The target is a TAXI-family TRAP transporter solute receptor from Alcaligenaceae, possibly a single domain of the full protein. The binder is a 66-residue minibinder.

Target sequence: MNRITKSLLIGLVTIISACSDEKSSTKQKASTESTAQSSGTPTDAQNKLQTKFVTIATGGASGPTNIYATTLANEYARVYGVNSKTQTTGASIENLNLFKLKKVEMAFLMSDTLIEAVEGKRNFSEPIKSIRQIATLYPNFVHIVVRADSDIKEVSDLRGKRVSVGAQNSATEMNTRAILKFFDISYDDIYEDYLGYAESAEALRAGRVDAAFLTTGIPNSSLMDLNQTMPFRLLALPPEKVEEIVKEETYFQKNTIPAGTYGSSPDVPTIAILNAMIVQESLSEDDVYKLTKTFFESLPKLRASHQSIKDVNVMDAQKGHVAPMHPGAKRYYDEVNARGSAEGGASGGASGGATSYVPGNTPAEVPGSTSSEATRS

Starting design: MGKWYLVPKDPEQYNYDIDYFLDNLYVPTGVGSWDSKEEGEEFYEKLPEKDKKFIKNYNLIIEEVE

Co-folded model of the target and the binder:
Amino acid sequence: MNRITKSLLIGLVTIISACSDEKSSTKQKASTESTAQSSGTPTDAQNKLQTKFVTIATGGASGPTNIYATTLANEYARVYGVNSKTQTTGASIENLNLFKLKKVEMAFLMSDTLIEAVEGKRNFSEPIKSIRQIATLYPNFVHIVVRADSDIKEVSDLRGKRVSVGAQNSATEMNTRAILKFFDISYDDIYEDYLGYAESAEALRAGRVDAAFLTTGIPNSSLMDLNQTMPFRLLALPPEKVEEIVKEETYFQKNTIPAGTYGSSPDVPTIAILNAMIVQESLSEDDVYKLTKTFFESLPKLRASHQSIKDVNVMDAQKGHVAPMHPGAKRYYDEVNARGSAEGGASGGASGGATSYVPGNTPAEVPGSTSSEATRS
Amino acid sequence: MGKWYLVPKDPEQYNYDIDYFLDNLYVPTGVGSWDSKEEGEEFYEKLPEKDKKFIKNYNLIIEEVE
């Protein structure tokens, strides 16, 4: 593998392609602004942004953000009359190159890449100080899969076993390696194999491996397929290990794979890595307040365009940030939290958020709503 | 015409492993897209076998994206 870490500067090639897309969006602004005025608004001056552009870097070309970010850009243009469009890239780090060069105002990326960029670690020669976070989005859960009849009951039982650790150089493999360290397990303690999601499911079915790690959204299609032919179960992470892991590796967040995700399975305590939404520090507090508000108000339209954002909600999105929150987003969240307290005296559990990713917004332990002990006076 | 990208054949199969792989591919090369399919195929042929195995196993293809 060629380790040309300075080739992040070669991202200028990708910036040239981004500029082409920006020019095509200029024509869309006028028609959206006309539609907004036809809604009977007396003046749109208070609805205008100070920024002239809201360009959104969407991550990998076929990633879920490409789909719903277009809807979001259209909503920003409709509501504020701003020139808003998406910018397709080949990789999430390419989004950060565009962001560092001020070519985009907003971007999506995974929290592990985000914390590396904020701290100037691994692939980043220095911190990117212009990053501000406005939300966390959908989680990617750590799954540890064994056959239902397996003797393996906990992670420490993996010693001496045949274990798929994830595809070589995958996020799953990096997570597996990091997690096993907290149990004092290295690859010398197991018979490791480097299999992707579908290969891992097949290897479990065929009895070629005893366990498999998958870091993925839910439900995973390979595990759904496996569930049709071979009973399996997911190992839980012990609560003490979860606390240890999330304290040291802050891009991991405590989470739970919900009961019923893979048939009649129980809740599975685990950890997850969340997608994140960032903006330029240089955007004004008023602009980011408006962009954050409109994002959450647009969620019904975004959910209609892609399932991955289905359970994103304002209460959970303010938690688990790994970069500094923009003051505009903080202002919006403070407003929402205060309104929920004032309106819901008897409905104290009405927050939509939970510490676990649960479709349908069931009343789970929600740190924001269940820990609103500040209202006990 | 658009640019050519490495993407899953089925867009619904885009996942965290793919996102992480594309980042790791991008960092040492600076390459996230191509102006032609041939350029992408030439890039693929020069990859280490572990990267080719990932691409095959996750069913990634070189596709034009508008």

The site spans the target's G60–P64, T88–N97 and A167–N175 stretches, along with residues around D112 and Y197. The binder meets it with its first helix, flanked by strands, a loop and its third helix. Nothing here is measured experimentally: all structures and binding effects are computational predictions.

## Round 1: D23N+W34F+K56E

Scoring D23N+W34F+K56E suggests better binding to the target. In the first helix, D23 hydrogen-bonds to the backbone of target S92 and I93. Neutral N23 keeps those bonds and adds one to the S92 side chain, plausibly because an amide can donate as well as accept. Positions 34 and 56 make no lasting contact before or after. The pose also shifts, bringing binder L22 onto target A91 and binder D51 into a hydrogen bond with target N169, so no single mutation can take the credit. This becomes the working design.

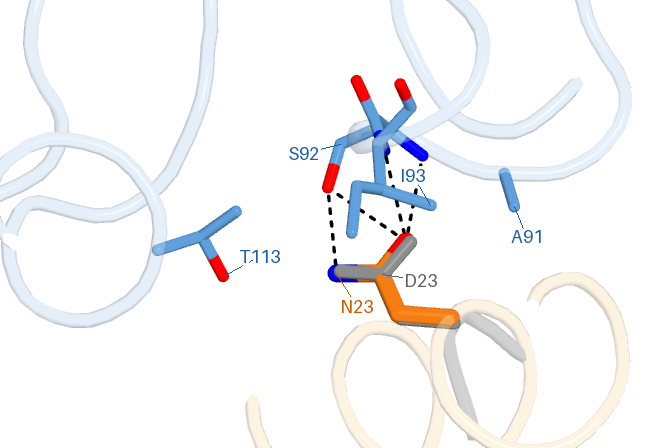
D23N near target S92 and I93, with the old side chain gray, the new one orange and target residues blue. Each close-up shows one of several predicted models, with close polar atoms joined by dashes; some don't hold up in repeat predictions, and the text doesn't count them.

## Round 2: Y26A+D51A+I55W

The variant carrying Y26A+D51A+I55W falls far behind the working design in predicted binding. Y26, in the first helix, lies against target A91, I93 and E94 and hydrogen-bonds to N97, whereas alanine only grazes I93. In the third helix, D51A removes the bond to target N169, and position 55 stays off the interface. Either lost contact could explain the drop. The variant is set aside.

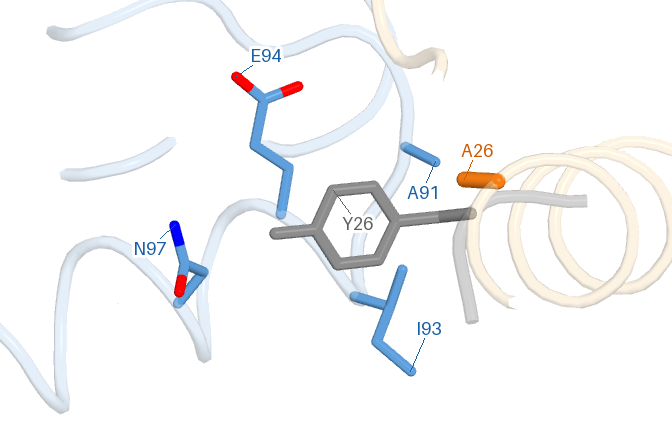
Y26A with target A91, I93, E94 and N97.

## Round 3: Y26F+V31E

The Y26F+V31E variant's predicted affinity is roughly maintained. F26 still rests on target A91 but loses tyrosine's other contacts, while loop residue E31 just reaches target E94. The pose shifts, and the backbone of binder G30 takes over hydrogen bonding to target N97. Read alongside round 2, this suggests that the ring at 26 matters more than its hydroxyl. The working design stays as it is.

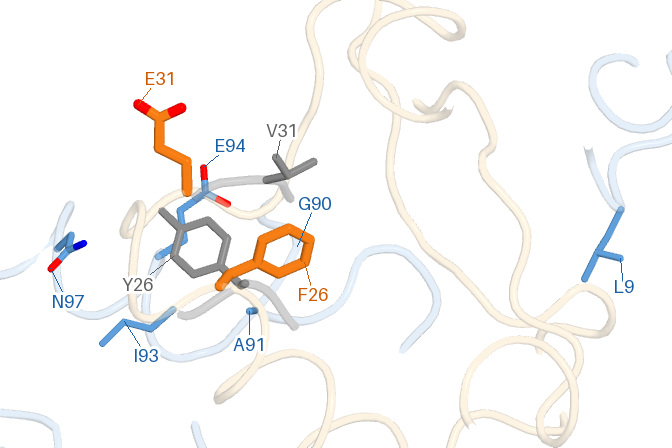
Y26F and V31E with target A91, I93, E94 and N97.

## Round 4: G40L+F43V

With G40L+F43V, the binder is predicted to grip the target less well. Both positions lie in the second helix, with no persistent target contact in either form. Yet binder L22 leaves target A91, and binder N23 loses its bond to the S92 side chain. Altered packing within the binder may be unsettling the interface. Neither mutation is kept.

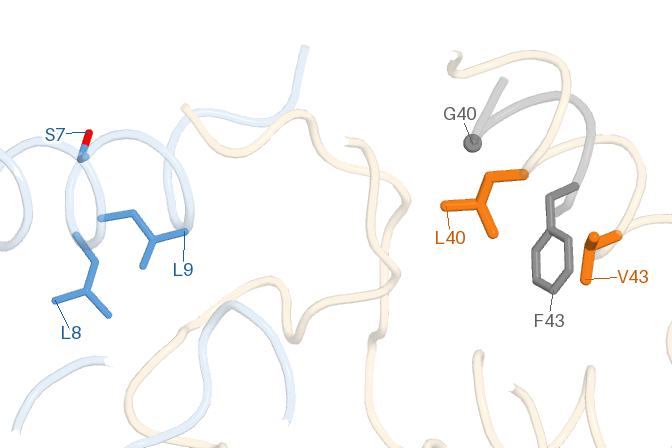
G40L and F43V with target S7, L8 and L9.

## Round 5: N24S+G32H

Set against the working design, N24S+G32H is expected to bind tighter. Position 24, in the first helix, only brushes target N169 either way. Loop residue G32 hardly reaches the target, but H32 packs against target E94 and hydrogen-bonds to it. A donor suits that carboxylate and is the likeliest explanation, although the pose also shifts and binder P11 settles on target S62. Both mutations carry forward.

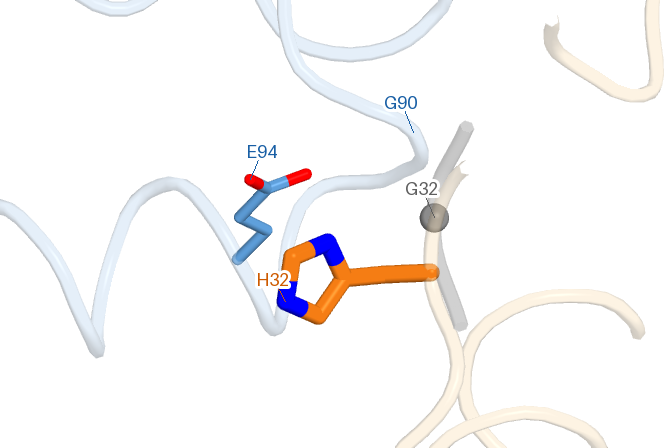
G32H beside target G90 and E94.

## Round 6: D17Y+D19T

Computed affinity following D17Y+D19T turns out far lower. In the first helix, D17 accepts hydrogen bonds from the backbone of target A171 and T172 and from the T172 side chain, while D19 bonds to target S92. A compact carboxylate suits such backbone NH groups, and tyrosine is probably too bulky to substitute. The variant cannot be placed reliably, so its contacts are unknown. It is dropped.

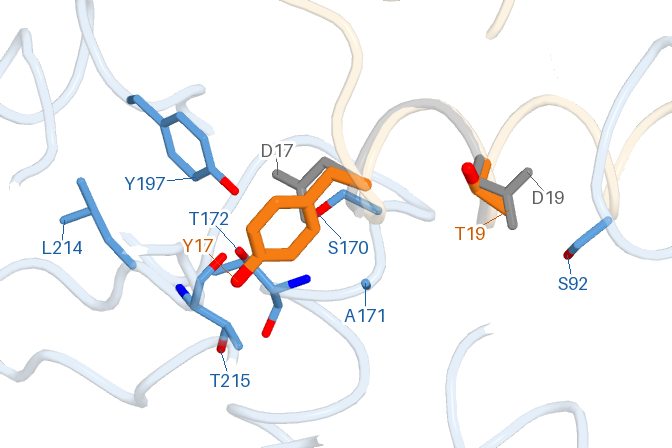
D17Y and D19T, overlaid on the earlier design's pose, with target S92, A171, T172 and Y197.

## Round 7: G2Y+K3E+Y20F

Modelling G2Y+K3E+Y20F points to poorer binding. Positions 2 and 3, at the N-terminus, stay clear of the target. In the first helix, F20 keeps tyrosine's packing against target N169, S170, A171 and M174, and adds R122 as the pose shifts. These contacts do not explain the decline, and the mutations are not kept.

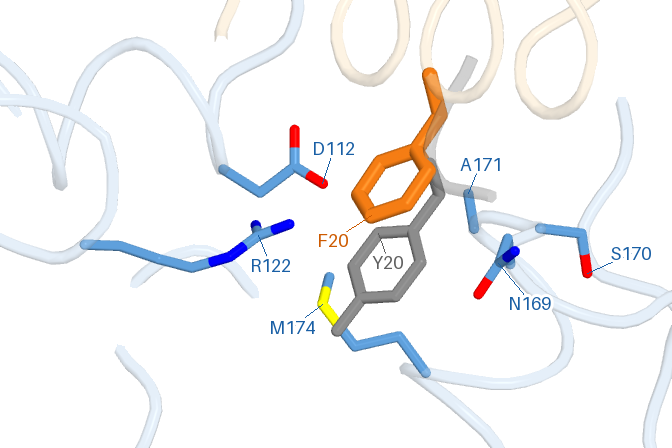
Y20F among target R122, N169, S170, A171 and M174.

## Round 8: Y14F+L22R

Carrying Y14F+L22R, the binder greatly underperforms the working design in predicted binding. Loop residue Y14 lies against target G60 and G63, and first-helix L22 against target A91. The variant removes a hydroxyl from one position and puts a long, charged side chain at the other, a seemingly poor match for alanine's methyl group. With no dependable pose, the cause remains open. The working design stands.

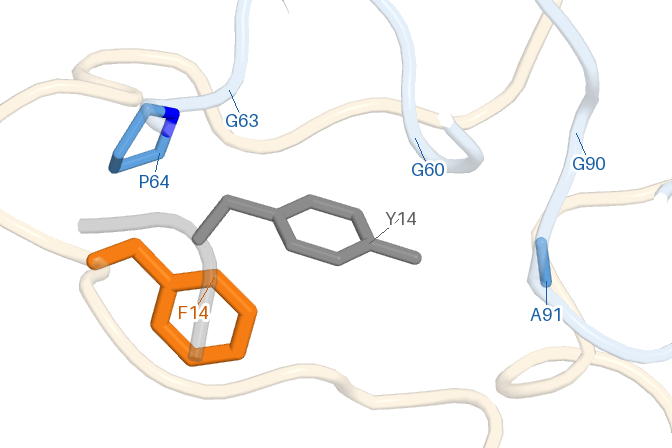
Y14F, overlaid on the earlier design's pose, near target G60, G63 and P64.

## Round 9: F54W+N59G

The F54W+N59G variant's modelled affinity increases. In the third helix, F54 touches target A167 and S170. W54 keeps A167 and trades S170 for Q168, Y194 and L195. The broader indole probably covers this partly hydrophobic surface better, though the accompanying N59G, in a loop off the interface, could contribute. Both join the working design.

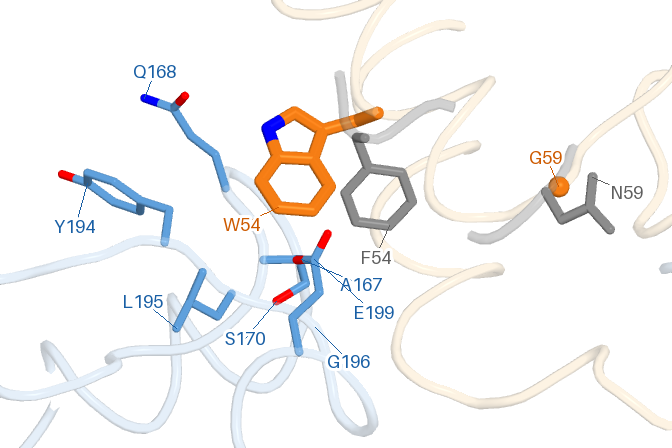
F54W and N59G with target A167, Q168, Y194 and L195.

## Round 10: Y5A+E39V

With Y5A+E39V, the computed grip is much weaker. Y5, on the first strand, covers target T88, T89 and G90, while A5 barely reaches G90. Position 39, in the second helix, makes no sustained contact. Binder K3 gains a salt bridge to target E94, but this apparently cannot make up for the missing ring. The variant is discarded.

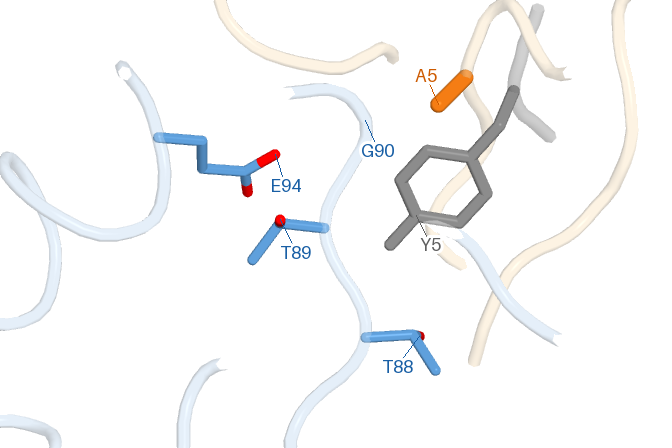
Y5A with target T88, T89, G90 and E94.

## Round 11: Y20W+E42R

Between Y20W+E42R and the working design, the variant is predicted to be the weaker binder. W20 reaches target D112 and R122 but gives up N169, and second-helix position 42 remains off the interface. Binder W54 meanwhile loses its packing on target Q168, Y194 and L195, so the larger ring at 20 may cost contacts elsewhere. Neither mutation carries forward.

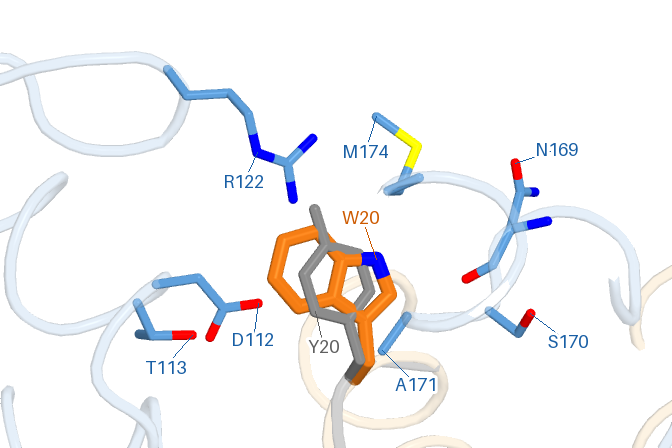
Y20W among target D112, R122, N169, A171 and M174.

## Round 12: D17N+H32K

Predicted affinity after D17N+H32K comes out sharply lower. Asparagine nearly matches D17 in shape but lacks its charge and one acceptor oxygen, both likely useful at target A171 and T172. H32K replaces the ring bonded to target E94 with a flexible cation. No reliable pose emerges. The echo of round 6 implicates D17, though neither round isolates it. The working design is retained.

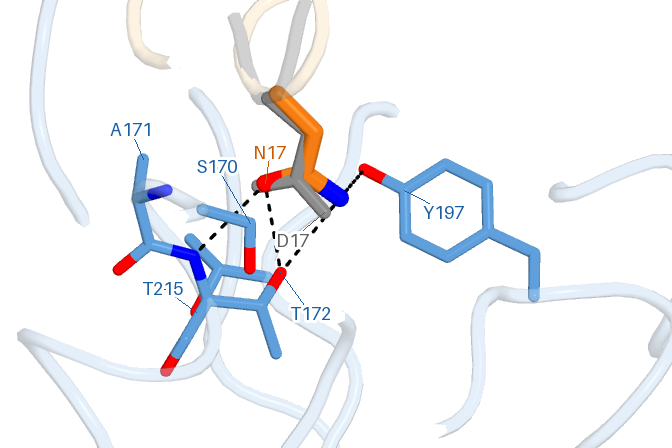
D17N near target S170, A171, T172 and Y197.

## Round 13: P11Q+V65Y

Scoring P11Q+V65Y suggests weaker binding. Loop residue Q11 keeps proline's contact with target S62 and adds a backbone hydrogen bond. On the second strand, Y65 rests on target A61 as valine does. However, the pose shifts, and binder W54 again leaves target Y194 and L195, which may outweigh the new bond. The variant is not adopted.

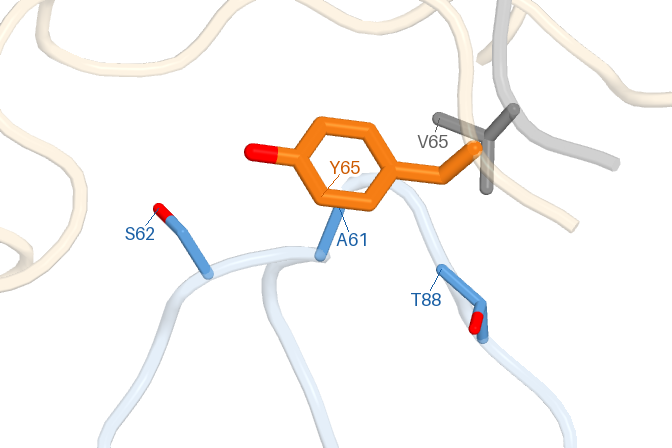
V65Y with target A61, S62 and T88.

## The final design

The best design is that of round 9, carrying D23N+N24S+G32H+W34F+F54W+K56E+N59G. Its interface is modelled with confidence, and its predicted binding is far better than the starting design's.

Final sequence: MGKWYLVPKDPEQYNYDIDYFLNSLYVPTGVHSFDSKEEGEEFYEKLPEKDKKWIENYGLIIEEVE

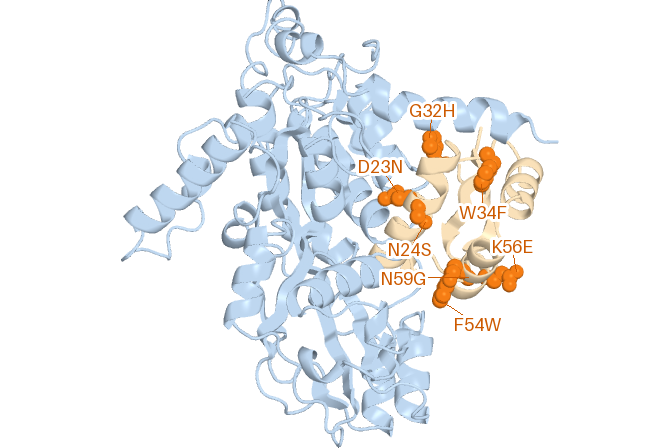
The final complex, with the target pale blue, the binder pale orange and side chains that differ from the start as orange spheres.

## What this target wants

Every round combines mutations, so preferences at single positions are inferences. The predictions favor a first helix with precise polar contacts: aspartate at 17 for target A171 and T172, and aspartate at 19 and asparagine at 23 around target S92. Binder Y16, never mutated, packs among target M110, N140, T215 and I273 and hydrogen-bonds to D112.

Around these, they favor rings: tyrosine at 5 over target T88–G90, tyrosine at 20 against target N169–A171 and M174, tyrosine or phenylalanine at 26 on target A91, histidine at 32 beside target E94, and tryptophan at 54 against target Y194 and L195.

The predictions argue against replacing D17, trimming Y5 or Y26 to alanine, swapping Y20 for another aromatic, and pairing Y14F with L22R. Positions off the interface also need care, as G40L+F43V shows, and an added contact may not help if others are lost.